Researcher: How can a small helical binder cover exposed aromatic and aliphatic side chains while satisfying the polar groups between them? That is the problem on this aminoglycoside phosphotransferase domain-containing protein from Aspergillaceae.

Target: MEPMISPVSDPHSRDLEGDFPLDGRNLDSVTDEALAGFLESAPVLHKLGATKVVRLSRHLVMKGGGSVLPCEAETLNFVASKTGIRAPRVHRAFQVEDETQYFGTKGYIVMDFIAG

Starting binder: MKPATEEEKEEIREELEEQLQFYYILLRYAKTYEKRNGSSEDSEDIKELIKFLKKNIKILKEMLRRL

The two are predicted to dock like this:
């Protein structure tokens, strides 16, 4: 079996118990602004510098930060939809202007939670 | 670009280097897949992915050089 590739690091603390902010909700009903807020409040799976990966639901994670770029989401979408390479699917990606960030923006990518 | 401390720059470097490493890993997988499956129905898509990955690697390297 070919390995799953993912931009999310080791899920050593991955099986968080409890309520996730989007349990019982359709992602399509959630605004970009609400998702950006969840980067600060949702359970954290992984952090590197200012980049965080948070758990949104049993099935979804979100990676966010000032160094997070749209090209990563485009790459994952390409891999997941057009090739036989196994990768998490991207469900939403966006950037907002943020003057506090070195590059002037903050990026957000919602993708499959991959247990394991 | 906003002025940053050396500590802030080092954090950004680590974040960009992690992204770059992901792209190198994916590029290696994509090239291996292309060699094994060059006649498959997704052969043209995998070639396009390889081009896209090389472009993104170049962008990330430039960002790291300018940091």
């Amino acid at each position: 079996m070919e390995p799953m590739i993912s931009p999310v690091s080791d899920p050593h603390s991955r099986d968080l118990e409890g309520d996730f902010p989007l349990d019982g909700r359709n992602l399509d009903s959630v605004t970009d602004e609400a998702l950006a807020g969840f980067l600060e409040s949702a359970p954290v799976l992984h952090k590197l510098g200012a980049t965080k990966v948070v758990r949104l639901s049993r099935h979804l994670v979100m990676k966010g930060g000032g160094s997070v770029l749209p090209c990563e989401a485009e790459t994952l979408n390409f891999v997941a939809s057009k090739t036989g390479i196994r990768a998490p699917r991207v469900h939403r990606a966006f950037q907002v202007e943020d003057e506090t960030q070195y590059f002037g923006t903050k990026g957000y990518i919602v993708m499959d939670f991959i247990a394991g | 670009m906003k002025p940053a401390t050396e500590e802030e720059k080092e954090e950004i470097r680590e974040e960009l280097e992690e992204q770059l490493q992901f792209y190198y890993i994916l590029l290696r997988y994509a090239k291996t897949y292309e060699k094994r499956n060059g006649s498959s129905e997704d052969s043209e898509d995998i070639k396009e992915l390889i081009k896209f990955l090389k472009k993104n690697i170049k962008i990330l390297k430039e960002m790291l050089r300018r940091l």

Modeller: All structures and outcomes here are computed, not measured, and real binding may differ. The binder lays two helices across the site. Each variant is compared with the template, the best design so far.

Researcher: What does p.Lys2Arg do? Binder Lys2 touches target Thr100 and Tyr102, with a backbone hydrogen bond to the latter.

Modeller: It ranks better and becomes the template. Arg2 has no steady contact, but binder Glu15 reaches target Leu48 and binder Tyr23 engages target Cys71. Any benefit seems indirect.

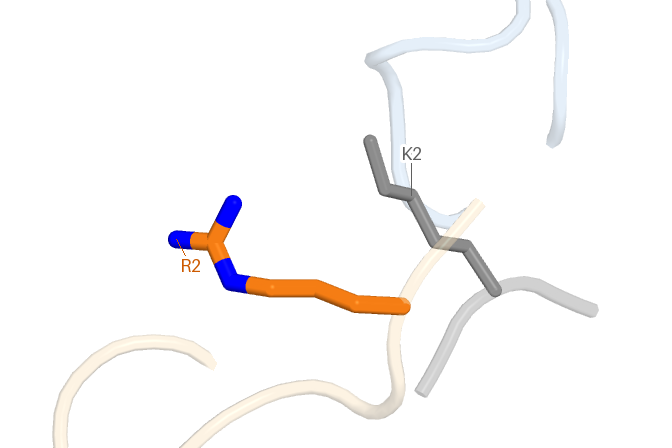
The p.Lys2Arg site, old binder overlaid on the new pose, with the old side chain gray, the new orange, and no target residue (blue in close-ups) near enough to draw. In every panel, a dashed line is a polar contact in that particular model; a bond that most other predictions lack is treated as absent in the text.

Researcher: And p.Glu14Ile/p.Glu15Asp? Glu14 grazes target Leu48, while Glu15 hydrogen-bonds to target Ala50, Thr51 and Ser67.

Modeller: Predicted affinity increases, and both are kept. Ile14 rests against Leu48, and Asp15 preserves those hydrogen bonds. Added nonpolar contact or a less flexible carboxylate could be responsible.

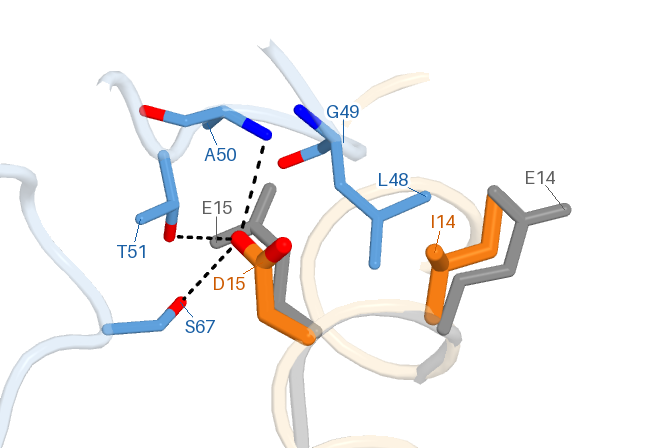
Substitutions p.Glu14Ile/p.Glu15Asp beside target Leu48, Ala50, Thr51 and Ser67.

Researcher: What about p.Met1Lys/p.Glu11Asp/p.Gln19Leu? Met1 lies on target Tyr102 and Phe103, Glu11 on target Gly49, and Gln19 bonds to the target's Ser67 backbone.

Modeller: The set is predicted to stabilize the complex and carries forward. Lys1 hydrogen-bonds to the target backbone at Gln101 and Tyr102, Asp11 adds target Ala50, and Leu19 meets target Glu72. Their separate contributions are unknown.

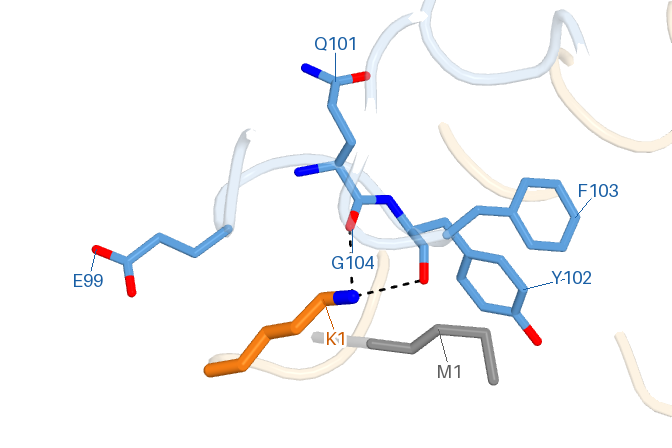
Substitution p.Met1Lys near target Gln101, Tyr102 and Phe103, with the old binder overlaid on the new pose.

Researcher: Binder Ile12 sits against target Tyr102 and Phe103. How does p.Ile12Asn fare?

Modeller: Predicted affinity decreases, so Ile12 stays. Asn12 touches the same rings, but a polar amide probably pays a desolvation cost there. Binder Phe22 also loses target Leu76.

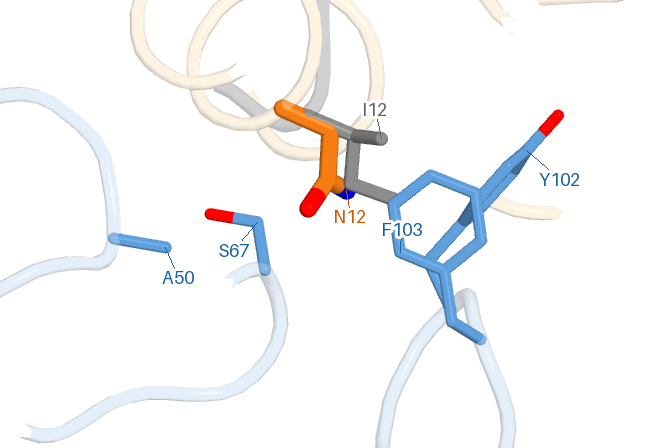
Substitution p.Ile12Asn beside target Tyr102 and Phe103.

Researcher: Consider p.Glu18Asn/p.Asn56Asp/p.Leu67Arg. Glu18 contacts target Leu48, Asn56 brushes target Cys71, and Leu67 leans on target Tyr102.

Modeller: This ranks far worse and is dropped. All the new side chains make only glancing contact. Losing leucine against the aromatic ring may matter, as may the new charge at binder position 56, but neither is isolated.

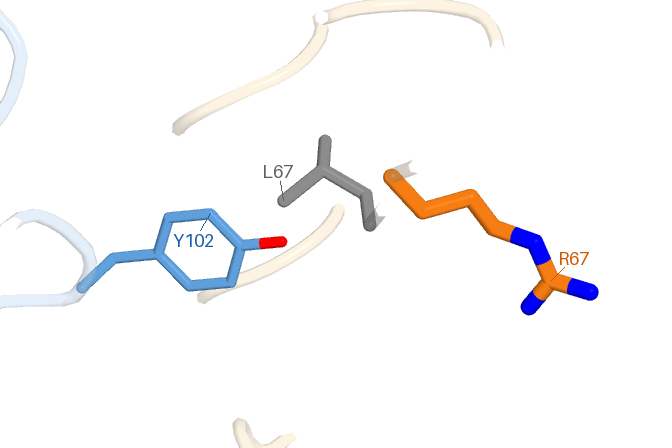
Substitution p.Leu67Arg near target Tyr102.

Researcher: What follows from p.Leu19Thr/p.Leu26Ala? Leu19 touches target Glu72, and Leu26 touches target Val79 and Ile85.

Modeller: The pair is predicted to be severely damaging and is discarded. No reliable binding pose emerges, so new contacts cannot be read. Shrinking both leucines plausibly removes nonpolar bulk that seats the first helix.

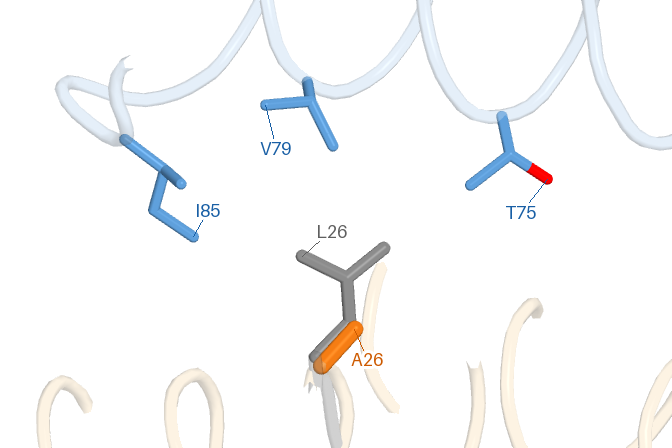
Substitution p.Leu26Ala near target Thr75, Val79 and Ile85, with the variant overlaid on the earlier pose.

Researcher: Binder Phe52 spans target Glu74, Thr75 and Phe78. What of p.Phe52Ile?

Modeller: It is predicted to be advantageous and joins the template. Ile52 retains only Phe78, while binder Tyr33 gains target Gly84 and Ile85, and binder Asp42 gains target Thr83. The smaller side chain may let the helices settle against that loop.

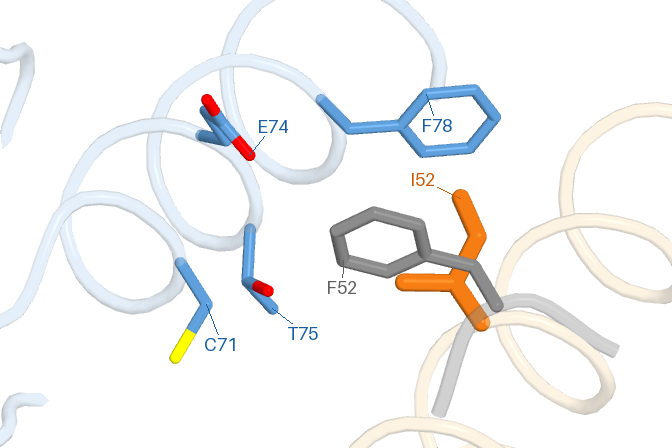
Substitution p.Phe52Ile near target Glu74, Thr75 and Phe78.

Researcher: How about p.Tyr33Lys/p.Arg66Asp? Tyr33 covers target Gly84 and Ile85, and Arg66 skims target Tyr102.

Modeller: The ranking hardly moves, and the template stands. Lys33 keeps Ile85 and forms a salt bridge with target Glu2, while Asp66 remains marginal. Binder Asp42 loses its hold on target Thr83 and Gly84, perhaps offsetting the ion pair.

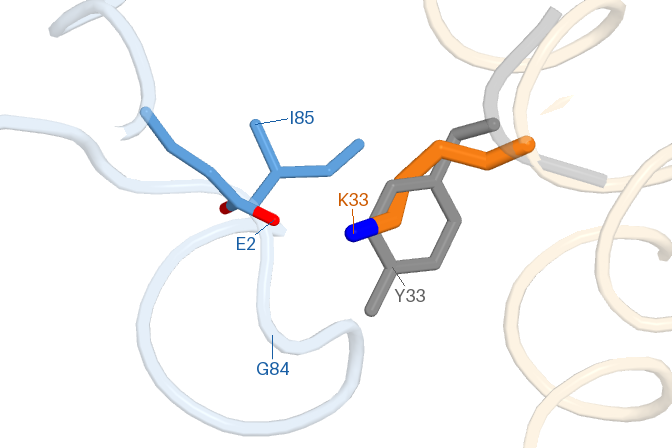
Substitution p.Tyr33Lys with target Glu2, Gly84 and Ile85.

Researcher: And p.Ile46Val, where the isoleucine reaches target Thr83 and Ile85?

Modeller: It is predicted to be tolerated, without displacing the template. Val46 touches only Thr83, suggesting that the reach to Ile85 is dispensable.

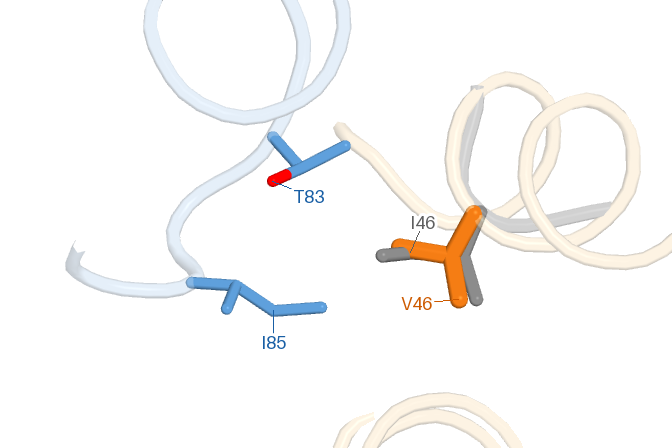
Substitution p.Ile46Val beside target Thr83 and Ile85.

Researcher: What happens with p.Ala30Glu/p.Asp42Tyr? Ala30 barely reaches target Ile85. Asp42 contacts target Thr83 and hydrogen-bonds to the target's Gly84 backbone.

Modeller: Predicted affinity decreases sharply, so neither is kept. The pose shifts, Glu30 finds no steady partner, and Tyr42 keeps Thr83 without the hydrogen bond. Binder Ile12 also loses target Tyr102. Added bulk or misplaced charge may unseat the binder.

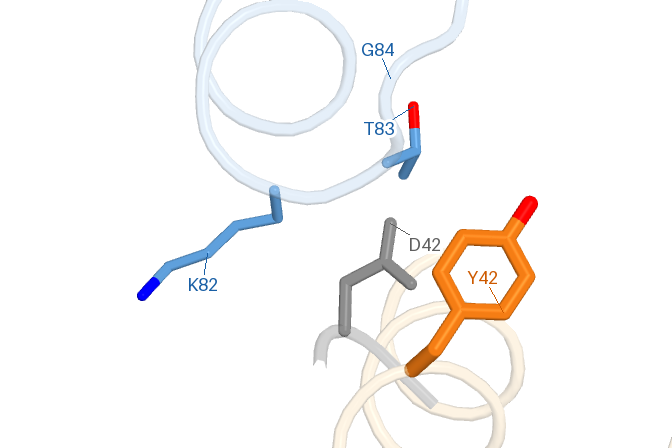
Substitution p.Asp42Tyr near target Lys82, Thr83 and Gly84.

Researcher: Take p.Tyr29Gln/p.Tyr33Lys/p.Ile46Val. All three original residues touch target Ile85, with Tyr33 also on target Gly84 and Ile46 on target Thr83.

Modeller: It ranks about level, leaving the template unchanged. Gln29 turns to target Ile5, Lys33 covers Gly84 and Ile85, and Val46 holds Thr83. Binder Asp42 loses its hydrogen bond, so that bond and both tyrosine rings appear nonessential.

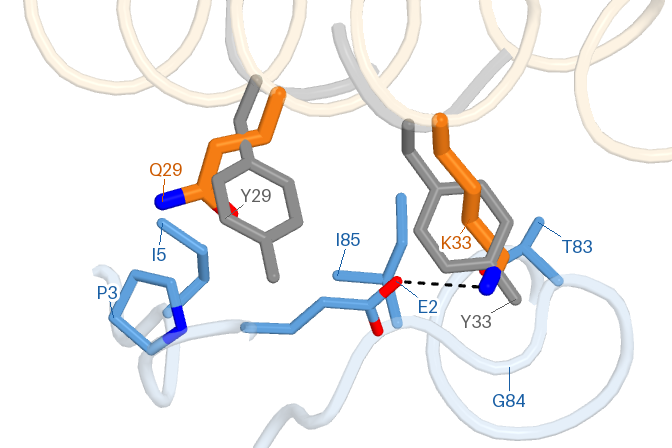
Substitutions p.Tyr29Gln/p.Tyr33Lys near target Ile5, Gly84 and Ile85.

Researcher: Binder Glu48 lies against target Phe78. Does p.Glu48Asp matter?

Modeller: Predicted affinity is essentially unchanged, and Glu48 stays. Asp48 still touches the ring, so length seems unimportant here.

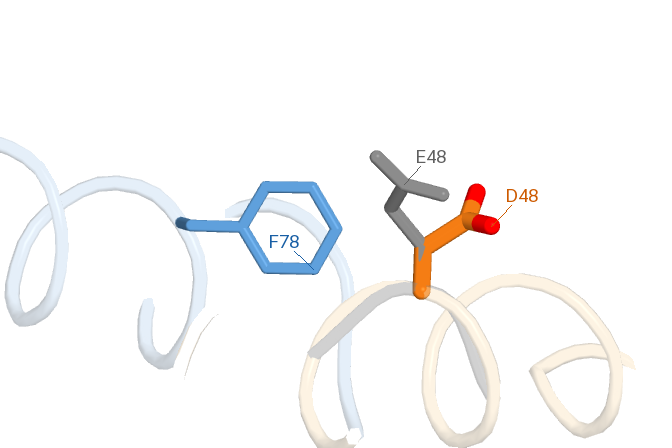
Substitution p.Glu48Asp beside target Phe78.

Researcher: What about p.Leu19Met/p.Tyr23Phe/p.Glu48Lys? Leu19 meets target Glu72, and Glu48 target Phe78. Tyr23 contacts target Cys71 and Thr75 and hydrogen-bonds to the target backbone at Cys71 and Glu72.

Modeller: The combination is predicted to be neutral and is not adopted. Met19 moves to target Leu69, Phe23 lies across Cys71, Glu72 and Thr75, and Lys48 keeps Phe78. Packing may compensate for the lost hydroxyl.

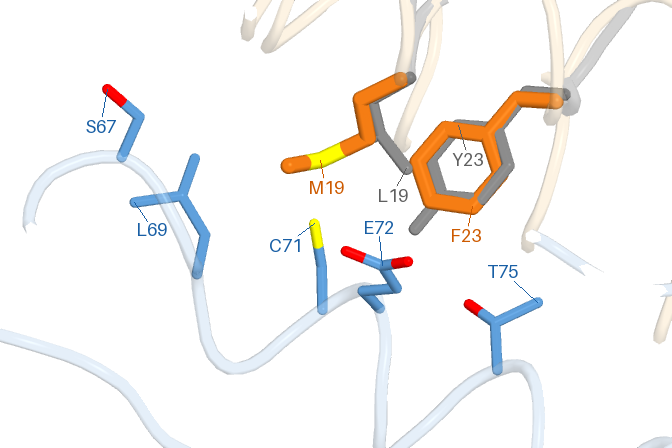
Substitutions p.Leu19Met/p.Tyr23Phe near target Leu69, Cys71, Glu72 and Thr75.

Researcher: And p.Glu18Asp, at the contact with target Leu48?

Modeller: It ranks much the same, so Glu18 remains. Asp18 preserves the contact, which apparently needs no longer side chain.

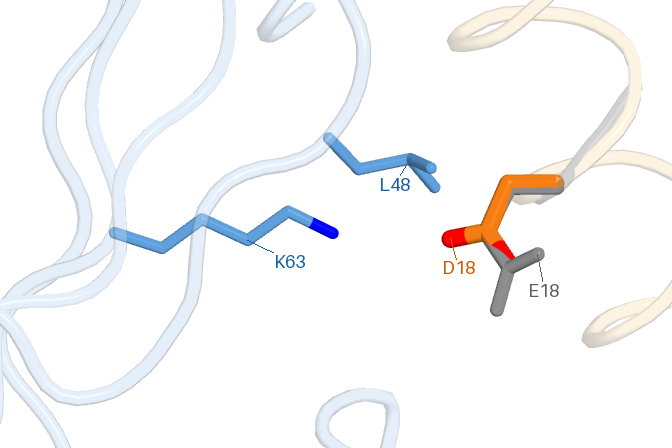
Substitution p.Glu18Asp near target Leu48 and Lys63.

Researcher: How does p.Tyr23Phe/p.Ile46Val fare? Tyr23 still bonds to the target backbone at Cys71 and Glu72, and Ile46 touches target Thr83 and Ile85.

Modeller: Predicted affinity increases, making this the template. Phe23 rests on target Cys71 and Thr75, and Val46 on Thr83. The hydroxyl's bonds may not repay its desolvation. Still, valine alone is neutral, as is phenylalanine in other company, so the gain may depend on the pairing.

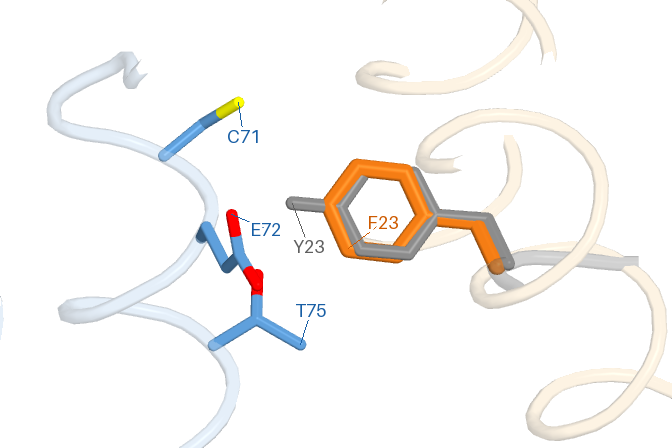
Substitution p.Tyr23Phe beside target Cys71, Glu72 and Thr75.

Researcher: Consider p.Tyr29Gln/p.Thr32Lys/p.Glu48Lys. Tyr29 touches target Ile85, Thr32 has no steady partner, and Glu48 touches target Phe78.

Modeller: These are predicted to be tolerated, with no gain to carry forward. Gln29 contacts target Ile5, Lys32 grazes target Glu2, and Lys48 stays on Phe78, which seems indifferent to that neighbor's charge.

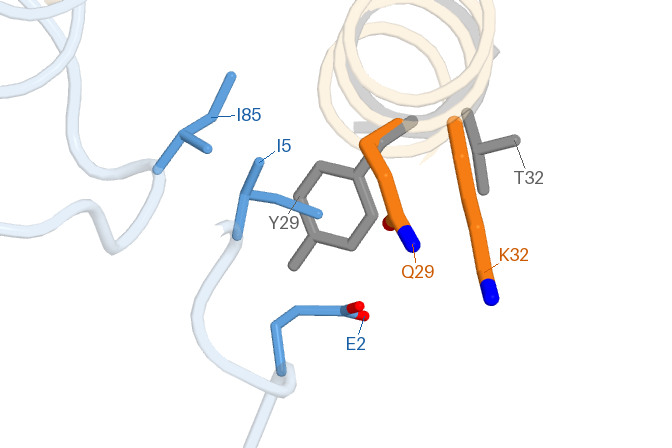
Substitutions p.Tyr29Gln/p.Thr32Lys near target Glu2, Ile5 and Ile85.

Researcher: What about p.Ile59Asn, where the isoleucine makes no lasting target contact?

Modeller: The ranking is similar, and the template holds. Asn59 also stays clear of the target, which probably explains the indifference.

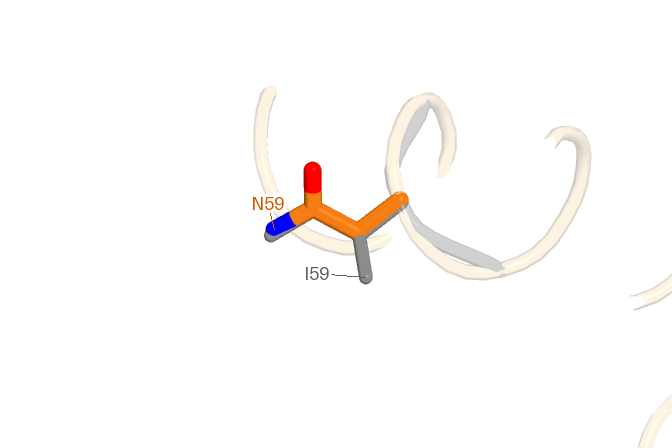
The p.Ile59Asn site, with no target residue near enough to draw.

Researcher: Which design ranks best overall?

Modeller: The template from p.Tyr23Phe/p.Ile46Val. It ranks far better than the start, with a confidently predicted interface.

Final binder: KRPATEEEKEDIRIDLEELLQFFYILLRYAKTYEKRNGSSEDSEDVKELIKILKKNIKILKEMLRRL

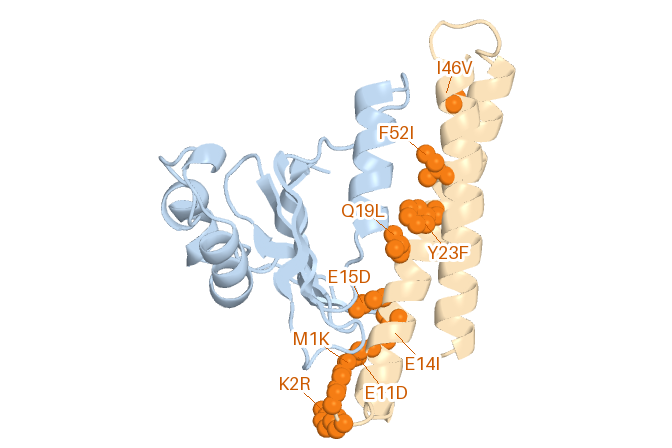
The whole final complex, target pale blue and binder pale orange, with side chains that differ from the start as orange spheres.

Researcher: What does this target want from a binder?

Modeller: The predictions favor nonpolar cover for target Tyr102 and Phe103, supplied by binder Ile12, Leu16, Met63 and Leu67. Along the target helix from Cys71 to Val79, they favor hydrophobic side chains such as binder Leu19, Phe22, Phe23 and Leu49, with isoleucine preferred over phenylalanine at 52. The best design also sets binder Ile14 against target Leu48, and the short carboxylate of binder Asp15 among target Ala50, Thr51 and Ser67. Binder positions 29, 33 and 48 accept varied side chains.

They disfavor a polar amide at binder position 12, shrinking 19 and 26 together, and enlarging 30 and 42 together. The combination of Asn18, Asp56 and Arg67 in the binder is also predicted to be damaging, though the responsible substitution is unresolved.